Biochemist: How does an antibody grip a small helical surface where methionine and leucine lie among glutamates and lysines? It has to cover the greasy side chains without stranding their charged neighbours away from water. That is the problem this Cro/Cl protein poses.

The target sequence is: MAETLRTHRERAKLTQKEVAEMIGVTPNTINNWEKDSSNLKDFYTKKFMEIYKVTYDDIFLGKEHRISVPLLNKHAS

The starting antibody Fv is: VH: QVQLVQSGAEVKKPGASVKVSCKAFGYTSTRSFMHWVRQAPGQGLEWVGWIFDYIGLPNYAQKFQGRVTMTRDTSISTAYMELSRLRSDDTAVYYCARASGDHSVIDIWGQGTMVTVSS VL: DIQMTQSPSSVSASVGDRVTIACRASESIDNYLNWYQQRPGKAPQLLIYAASSLQSGVPSRFSGSGSGTDFTLTINSLQPEDFATYYCQQGAFLPKTFGGGTKLEIK

Here is the predicted structure of the unmutated complex.
């Protein structure tokens, strides 16, 4: 049920540049946090919750690269 | 080609509120930030805050937290800034401003609205 | 908040001179620095964005340089219409912040 910051942003149809502007950081910072949110400070997590209209438990905090393709969405018959 | 036209000058007493409007004309994107910037007579530029039209989310400089409210009405392409509990040091020209293109840098400014706060 | 320190606060120069204006940020802002010109009684106008990119319609005698914390605006061969106040502005962090301005006066 928890999803990455990138997935939440894409669902909201926002660009990294727009989110960076809303939070008050650079687009590179957003990109880095989307790749690895493991150490994301609570202050910024709360800003993402407000922007994406989600709860803390809806956000995956960790390294994006380690997330497998969701098993429930595999197309193998 | 986007133009920003602001409401007229205001004279207010200390303790009152003022609401300045900013109407956008011409081609405009719903994915834009409307900034508000003020300039006291003979002074520099001071950022007050912005509102993002797409989701209506504002952000205010700490100095104005609790006294400023930024809103927009997308149906008439108009942004508003309301400043309450006015003081004499709120006397300034208030500008609305935004980006004109794909970059997010402010390059279109309204004509400014003089707000005078005097007892 | 990111403090933007501009120097000098004013400069007197003659037509044809080369003028440089410095802007320092209290933290790194990468290249998210803009320069504005404001003539008396007018709204500011964008000159340079992203530290060094010239806005459309701005004469090539204006140039910007720097990254991180230290930035400069240079006006080569000063013209009469260049007498104005110049502001730097950081766009990397909220709140957006402006330098205190540099008033350029004709000698």
């Amino acid at each position: 049920m928890a999803e990455t910051l990138r997935t939440h942003r894409e669902r909201a149809k926002l660009t990294q540049k727009e989110v960076a502007e809303m939070i008050g950081v650079t687009p590179n910072t957003i990109n880095n946090w989307e790749k690895d949110s493991s150490n994301l400070k609570d202050f910024y997590t709360k800003k993402f919750m407000e922007i994406y209209k989600v709860t803390y438990d809806d956000i995956f905090l960790g390294k994006e690269h380690r997330i497998s393709v969701p098993l429930l969405n595999k197309h193998a018959s | 080609q986007v133009q920003l036209v602001q409401s007229g000058a205001e004279v207010k007493k200390p303790g009152a509120s003022v609401k300045v409007s900013c109407k956008a004309f011409g081609y405009t994107s719903t994915r834009s930030f409307m900034h508000w910037v003020r300039q006291a007579p003979g002074q520099g530029l001071e950022w007050v805050g912005w509102i993002f039209d797409y989701i209506g989310l504002p952000n205010y400089a700490q100095k104005f937290q609790g006294r400023v409210t930024m809103t927009r009405d997308t149906s008439i392409s108009t942004a508003y800034m309301e400043l309450s509990r006015l003081r004499s040091d709120d006397t300034a020209v208030y500008y609305c401003a935004r980006a004109s293109g794909d970059h997010s840098v402010i390059d279109i400014w309204g004509q400014g609205t003089m707000v005078t706060v005097s007892s | 908040d990111i403090q933007m320190t501009q120097s000098p606060s004013s400069v007197s120069a003659s037509v044809g001179d080369r003028v440089t204006i410095a802007c320092r940020a209290s933290e790194s802002i990468d290249n998210y620095l803009n320069w504005y010109q404001q003539r008396p009684g007018k709204a500011p106008q964008l000159l340079i964005y992203a530290a060094s990119s010239l806005q459309s319609g701005v004469p090539s005698r204006f140039s910007g340089s720097g990254s991180g914390t230290d930035f400069t605006l240079t006006i080569n061969s000063l013209q009469p219409e260049d007498f104005a106040t110049y502001y730097c502005q950081q766009g990397a962090f909220l709140p957006k912040t402006f330098g205190g301005g540099t008033k350029l006066e004709i000698k």

Structural biologist: All structures and binding outcomes here are computed, not measured. Numbering runs sequentially along each chain, without an antibody scheme. At the start, heavy-chain F33, W50 and F52 gather around target M22, while heavy-chain R31 and light-chain K96 form salt bridges with target E18 and E21, respectively. Each mutant is built on and compared with the best design so far, the parent.

Biochemist: Is heavy-chain L57V likely to make the antibody stickier toward the target?

Structural biologist: No, predicted binding is about unchanged, so the parent stays. This CDR-H2 leucine rests against target E50, whereas the shorter valine only grazes E50 and I51. Elsewhere, heavy-chain I55 gains contact with target M22 and light-chain Y32 loses target T26, so the changes may balance.

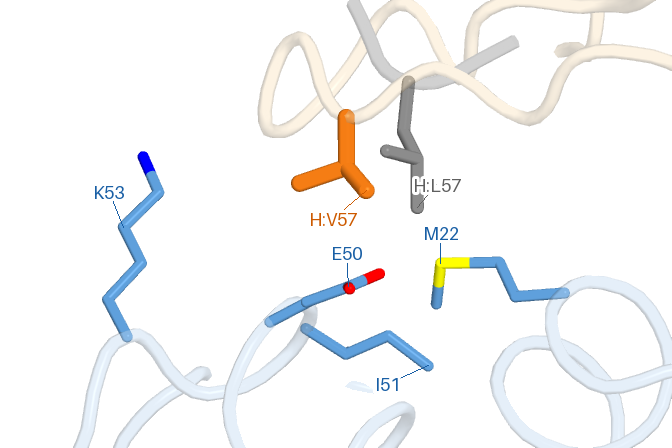
Heavy-chain L57V, with the old side chain gray, the new one orange, and target M22, E50, I51 and K53 blue. In every panel, a dashed line is a polar contact in that particular model; the description keeps to bonds found in a majority of the models.

Biochemist: Would ordering light-chain K96R give me a better binder?

Structural biologist: No, an equivalent one is predicted, and lysine stays. Arginine keeps the positive charge in CDR-L3 but loses the salt bridge, hardly meeting target E21. Heavy-chain F33 picks up target E18, which may compensate.

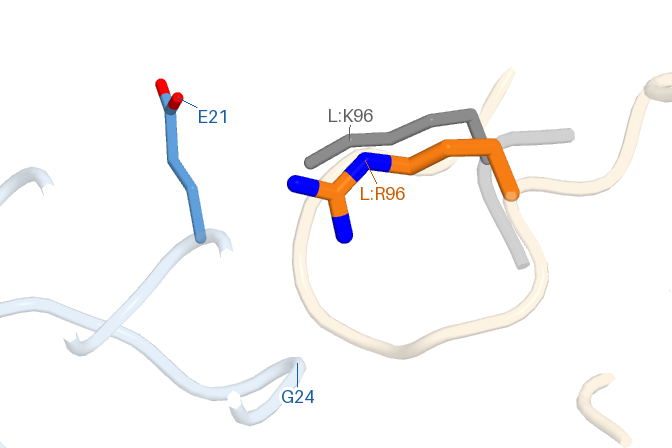
Light-chain K96R beside target E21 and G24.

Biochemist: Would light-chain L94I bind any differently from the parent?

Structural biologist: Yes, more weakly in the prediction. This CDR-L3 leucine lies against target G24, where the absence of a side chain exposes the backbone. Isoleucine branches closer to its own backbone and may fit less well, though the mutant has no reliable pose to confirm that.

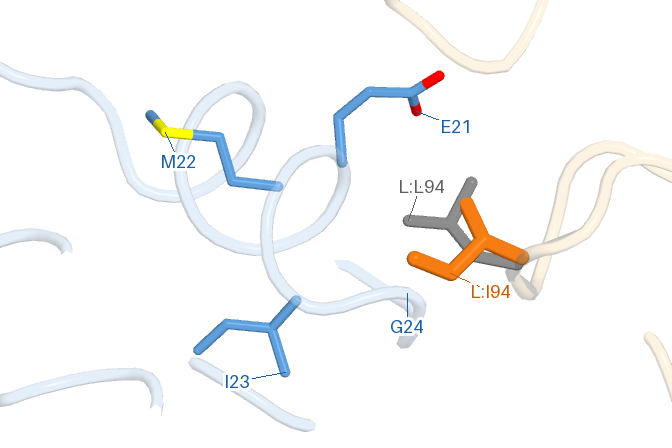
Light-chain L94I laid onto the parent's pose, with target E21, M22, I23 and G24.

Biochemist: Does light-chain D30N represent an improvement?

Structural biologist: No, modelled binding is neither better nor worse, so it is not kept. Aspartate and asparagine both just brush target T26 from CDR-L1, suggesting that the charge matters little. Heavy-chain I55 gains contact with target M22, without evident benefit.

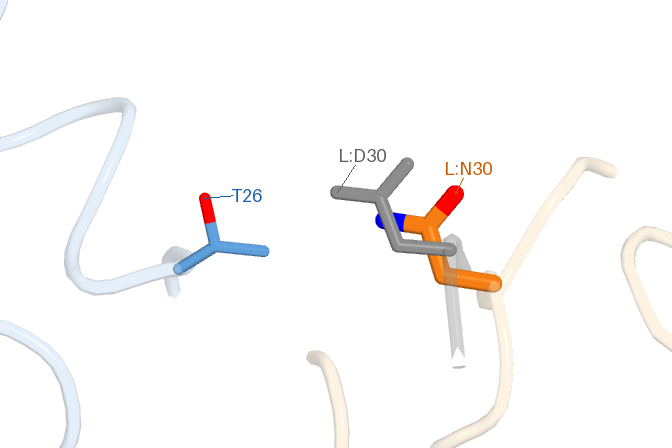
Light-chain D30N beside target T26.

Biochemist: Is heavy-chain F33L/F52Y/S104L likely to be stickier?

Structural biologist: No, it is predicted to be less sticky. In the parent, F33 in CDR-H1 covers target E21 and M22, F52 in CDR-H2 covers target E18 and M22, and S104 in CDR-H3 skims target E21. The mutant cannot be placed confidently. Removing one ring and adding a hydroxyl to another may disturb the packing around the methionine, but no single mutation can be blamed.

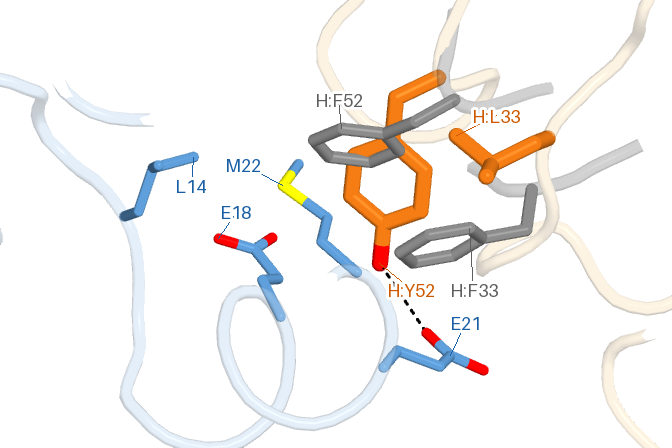
Heavy-chain F33L/F52Y with target L14, E18, E21 and M22.

Biochemist: Would I get a better binder by ordering heavy-chain Y54R?

Structural biologist: No, a worse one is expected. This CDR-H2 tyrosine leans on target L14. Arginine's placement is uncertain, but a flexible, charged side chain is plausibly a poorer partner for leucine than an aromatic ring is.

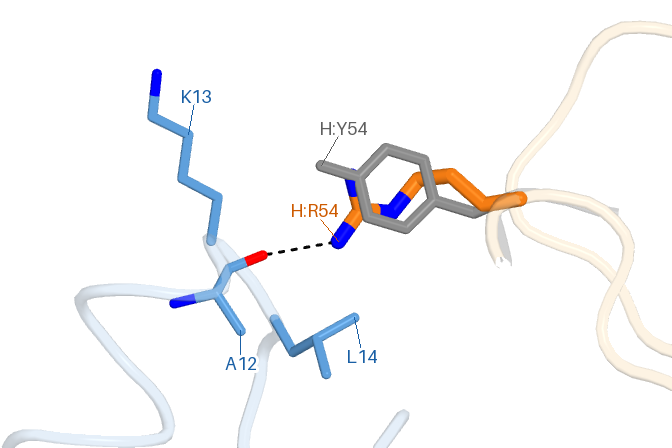
Heavy-chain Y54R with target A12, K13 and L14.

Biochemist: Would heavy-chain R31D/Y54V with light-chain A92Y bind any differently?

Structural biologist: Yes, far more weakly, as modelled. R31 in CDR-H1 hydrogen-bonds to the backbone of target K13 and pairs with target E18. Y54 covers target L14, and A92 in CDR-L3 scarcely reaches target G24, V25 and T26. No dependable pose emerges. Aspartate could repel the glutamate and valine could fall short of the leucine, but the three effects cannot be separated.

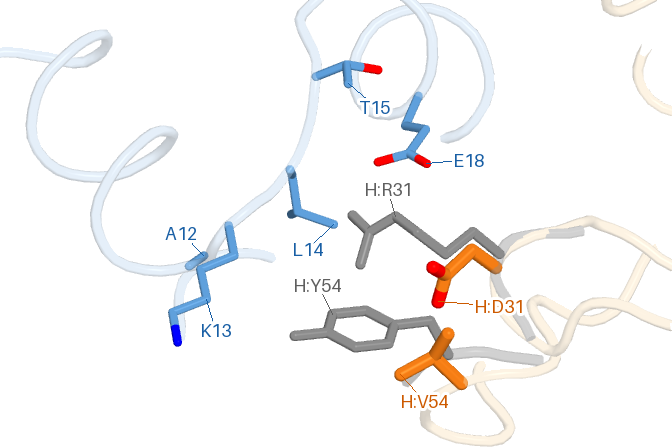
Heavy-chain R31D/Y54V laid onto the parent's pose, near target K13, L14 and E18.

Biochemist: Is light-chain D30Q an improvement?

Structural biologist: No, computed binding is about the same, and the parent stands. Glutamine is longer than aspartate yet still only grazes target T26. As with asparagine, a neutral amide seems tolerated at this edge of the interface.

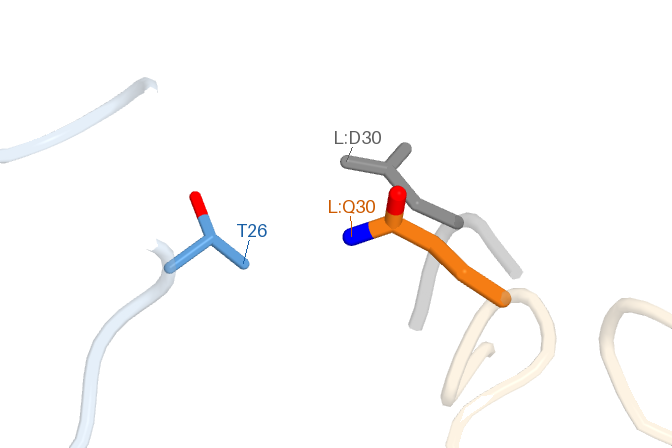
Light-chain D30Q beside target T26.

Biochemist: Is heavy-chain G101S likely to make the antibody stickier?

Structural biologist: Yes, it is predicted to be stickier and becomes the parent. Neither glycine nor serine at this CDR-H3 position touches the target consistently, so direct contact does not explain the gain. Heavy-chain F33 does add packing against target E18. Serine allows fewer backbone conformations than glycine and might steady the loop.

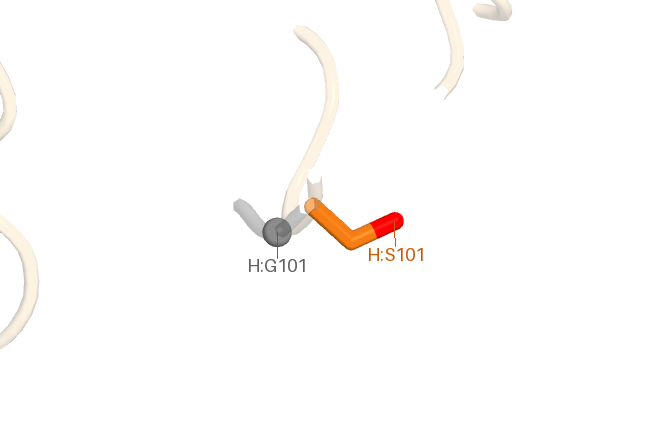
Heavy-chain G101S, with no target residue close enough to be drawn.

Biochemist: Would ordering heavy-chain F52L give me a better binder than I have now?

Structural biologist: No, a far worse one, by prediction. In this parent the ring spans target L14, E18 and M22. Leucine is also hydrophobic but lacks that broad, flat face. Shape may therefore matter, although the mutant's own contacts are unresolved.

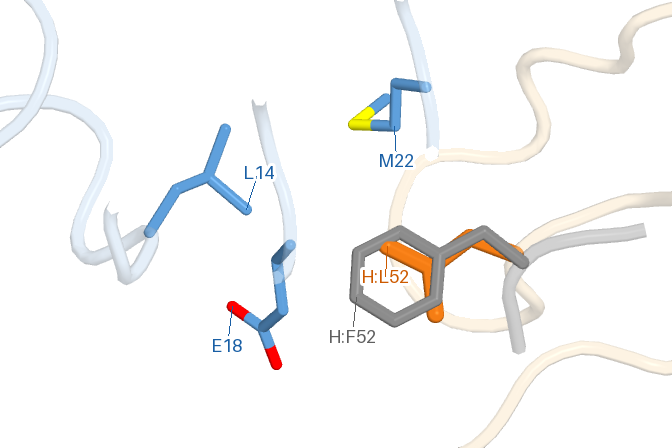
Heavy-chain F52L with target L14, E18 and M22.

Biochemist: Would light-chain F93H change how well it binds?

Structural biologist: Yes, it is expected to bind far more weakly. This CDR-L3 phenylalanine makes only glancing contact with target G24, and the mutant has no trustworthy pose, so the contacts do not explain the loss. Perhaps the ring supports the loop in a way the more polar histidine cannot.

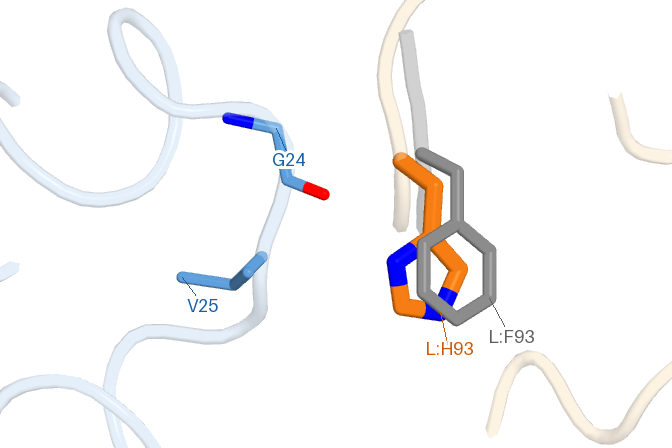
Light-chain F93H with target G24 and V25.

Biochemist: Does heavy-chain F33Y/W50M/S104H improve binding?

Structural biologist: No, it is a large predicted regression. The parent's F33 lies against target E18, E21 and M22, its W50 in CDR-H2 meets target E21 and M22, and its S104 brushes target K17 and E21. The new arrangement is uncertain. Losing tryptophan's wide ring might loosen the aromatic cluster, but either accompanying mutation could also be responsible.

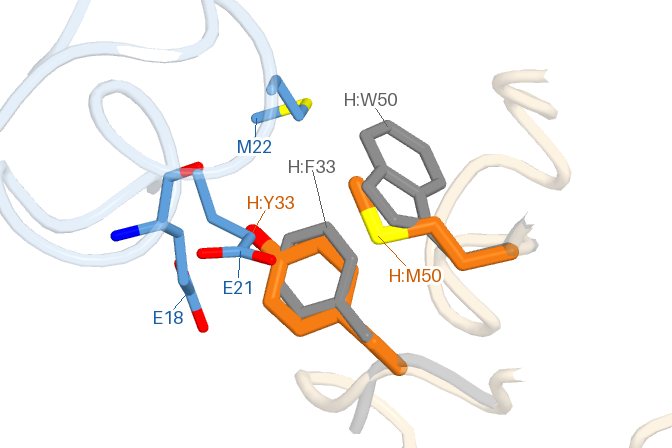
Heavy-chain F33Y/W50M laid onto the parent's pose, with target E18, E21 and M22.

Biochemist: Is light-chain A92L likely to be stickier?

Structural biologist: Yes, far stickier in the prediction, and it is carried forward. Alanine hardly reaches the target loop at G24, V25 and T26, while leucine settles against V25 and T26, apparently filling spare room with nonpolar surface.

Other contacts shift too. Heavy-chain I55 gains target M22, and heavy-chain L57 trades target M22 for E50 and I51. Heavy-chain F33 loses target E18, and light-chain Y32 loses target P27. Some of the benefit may come from this resettling.

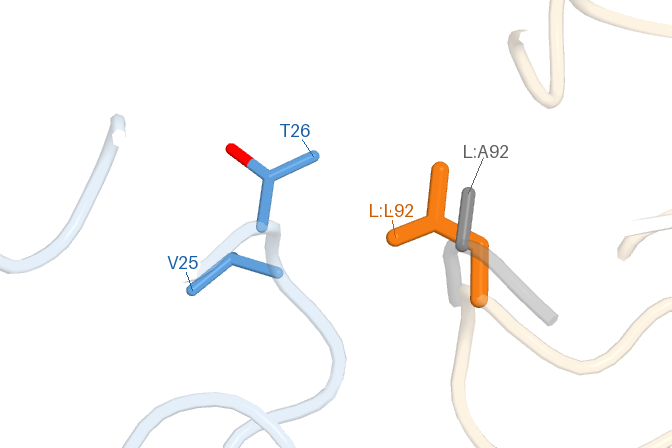
Light-chain A92L with target V25 and T26.

Biochemist: On this parent, would ordering heavy-chain F52L give me a better binder?

Structural biologist: No, again a far worse one is predicted. Phenylalanine here sits against target E18 and M22, and the leucine mutant cannot be positioned reliably. The added light-chain packing does not seem to make this ring dispensable.

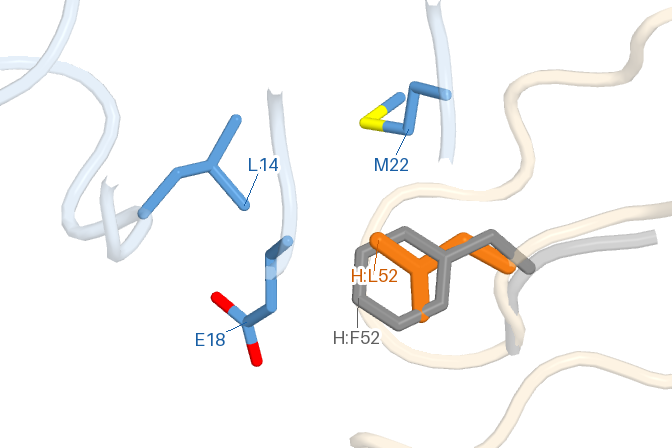
Heavy-chain F52L beside target L14, E18 and M22.

Biochemist: Would heavy-chain F33L/Y54R/S104L bind differently from the parent?

Structural biologist: Yes, computed binding is far weaker. All three original residues provide packing: F33 against target E21 and M22, Y54 against target L14, and S104 now against target E21. Where their replacements sit is unclear. Y54R is unfavorable alone on the starting design and probably contributes, but its share here is unknown.

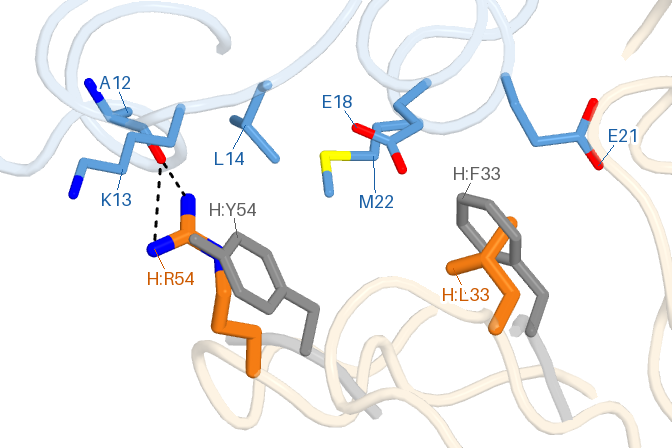
Heavy-chain F33L/Y54R near target L14, E18, E21 and M22.

Biochemist: Does heavy-chain S32Y/S104G with light-chain D30E represent an improvement?

Structural biologist: Yes, a predicted improvement, and all three mutations enter the parent. Heavy-chain position 32, in CDR-H1, has no lasting target contact before or after. Glycine at 104 gives up most of serine's contact with target E21, and light-chain E30, like aspartate, just skims target T26.

The new contacts lie elsewhere: heavy-chain Y54 hydrogen-bonds to the backbone of target A12, and heavy-chain S101 nestles against target K17 and E18. That suggests the loops adjust, though no one mutation can take the credit.

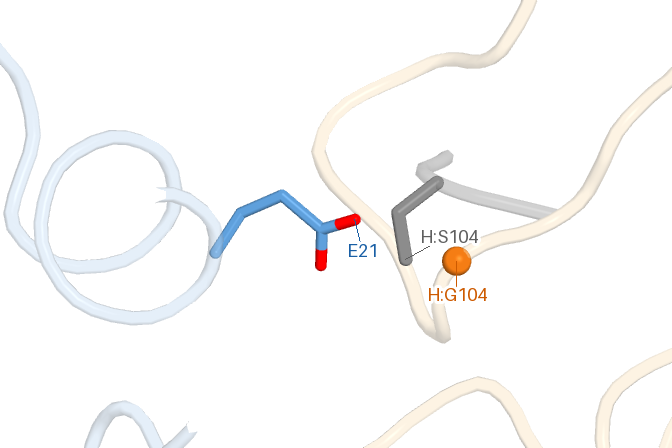
Heavy-chain S104G beside target E21.

Biochemist: Is heavy-chain F33N likely to make it stickier?

Structural biologist: No, it is expected to be far less sticky. Phenylalanine covers target E21 and M22. The mutant gives no convincing pose, but a small polar amide probably cannot replace a ring against methionine and the carbon stem of glutamate.

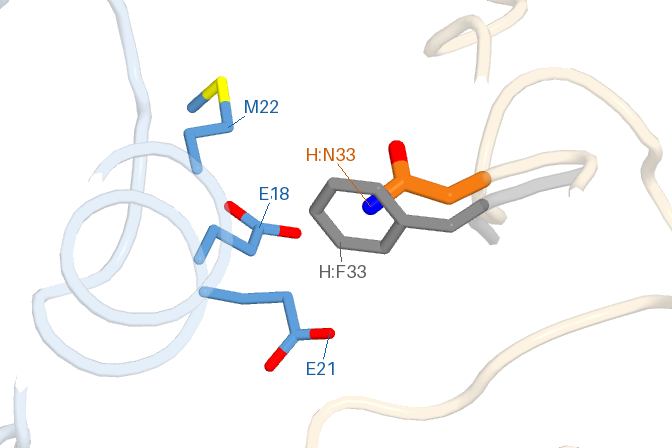
Heavy-chain F33N laid onto the parent's pose, with target E18, E21 and M22.

Biochemist: Which design ranks best overall?

Structural biologist: The one carrying heavy-chain S32Y/G101S/S104G and light-chain D30E/A92L. Its predicted binding is far better than the start's, and its interface is modelled with confidence.

Its sequence is: VH: QVQLVQSGAEVKKPGASVKVSCKAFGYTSTRYFMHWVRQAPGQGLEWVGWIFDYIGLPNYAQKFQGRVTMTRDTSISTAYMELSRLRSDDTAVYYCARASSDHGVIDIWGQGTMVTVSS VL: DIQMTQSPSSVSASVGDRVTIACRASESIENYLNWYQQRPGKAPQLLIYAASSLQSGVPSRFSGSGSGTDFTLTINSLQPEDFATYYCQQGLFLPKTFGGGTKLEIK

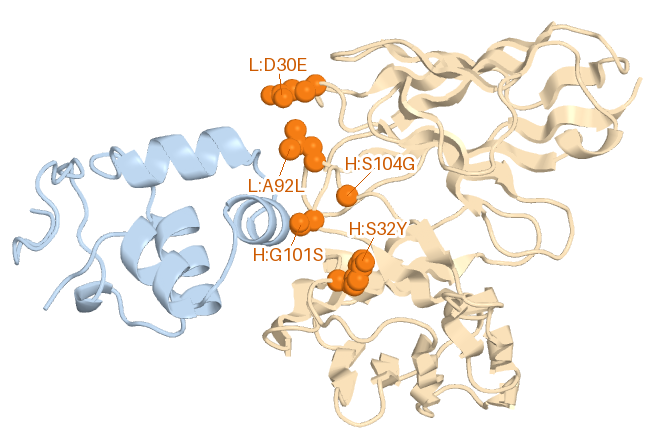
The whole final complex, with the target pale blue, the binder pale orange, and side chains that differ from the start as orange spheres.

Biochemist: So what does this target want from a binder?

Structural biologist: The predictions favor an aromatic cluster of heavy-chain F33, W50 and F52 around target M22, with single mutants supporting the two phenylalanines. Heavy-chain I55 joins that cluster, while heavy-chain Y54 covers target L14 and bonds to the backbone of target A12. Along the target loop from G24 to T26, they favor leucines at light-chain 92 and 94. In CDR-H3, they prefer serine to glycine at heavy-chain 101.

The best design also meets target E18 and E21 with positive charges, heavy-chain R31 and light-chain K96, although no mutant isolates the need for either charge. There appears to be latitude for polar residues at light-chain 30, arginine at light-chain 96 and valine at heavy-chain 57.

The predictions argue against leucine at heavy-chain 52, asparagine at heavy-chain 33 and arginine at heavy-chain 54, each of which removes a contacting ring. They also disfavor isoleucine at light-chain 94, despite its likeness to leucine, and histidine at light-chain 93, however little of the target that phenylalanine touches.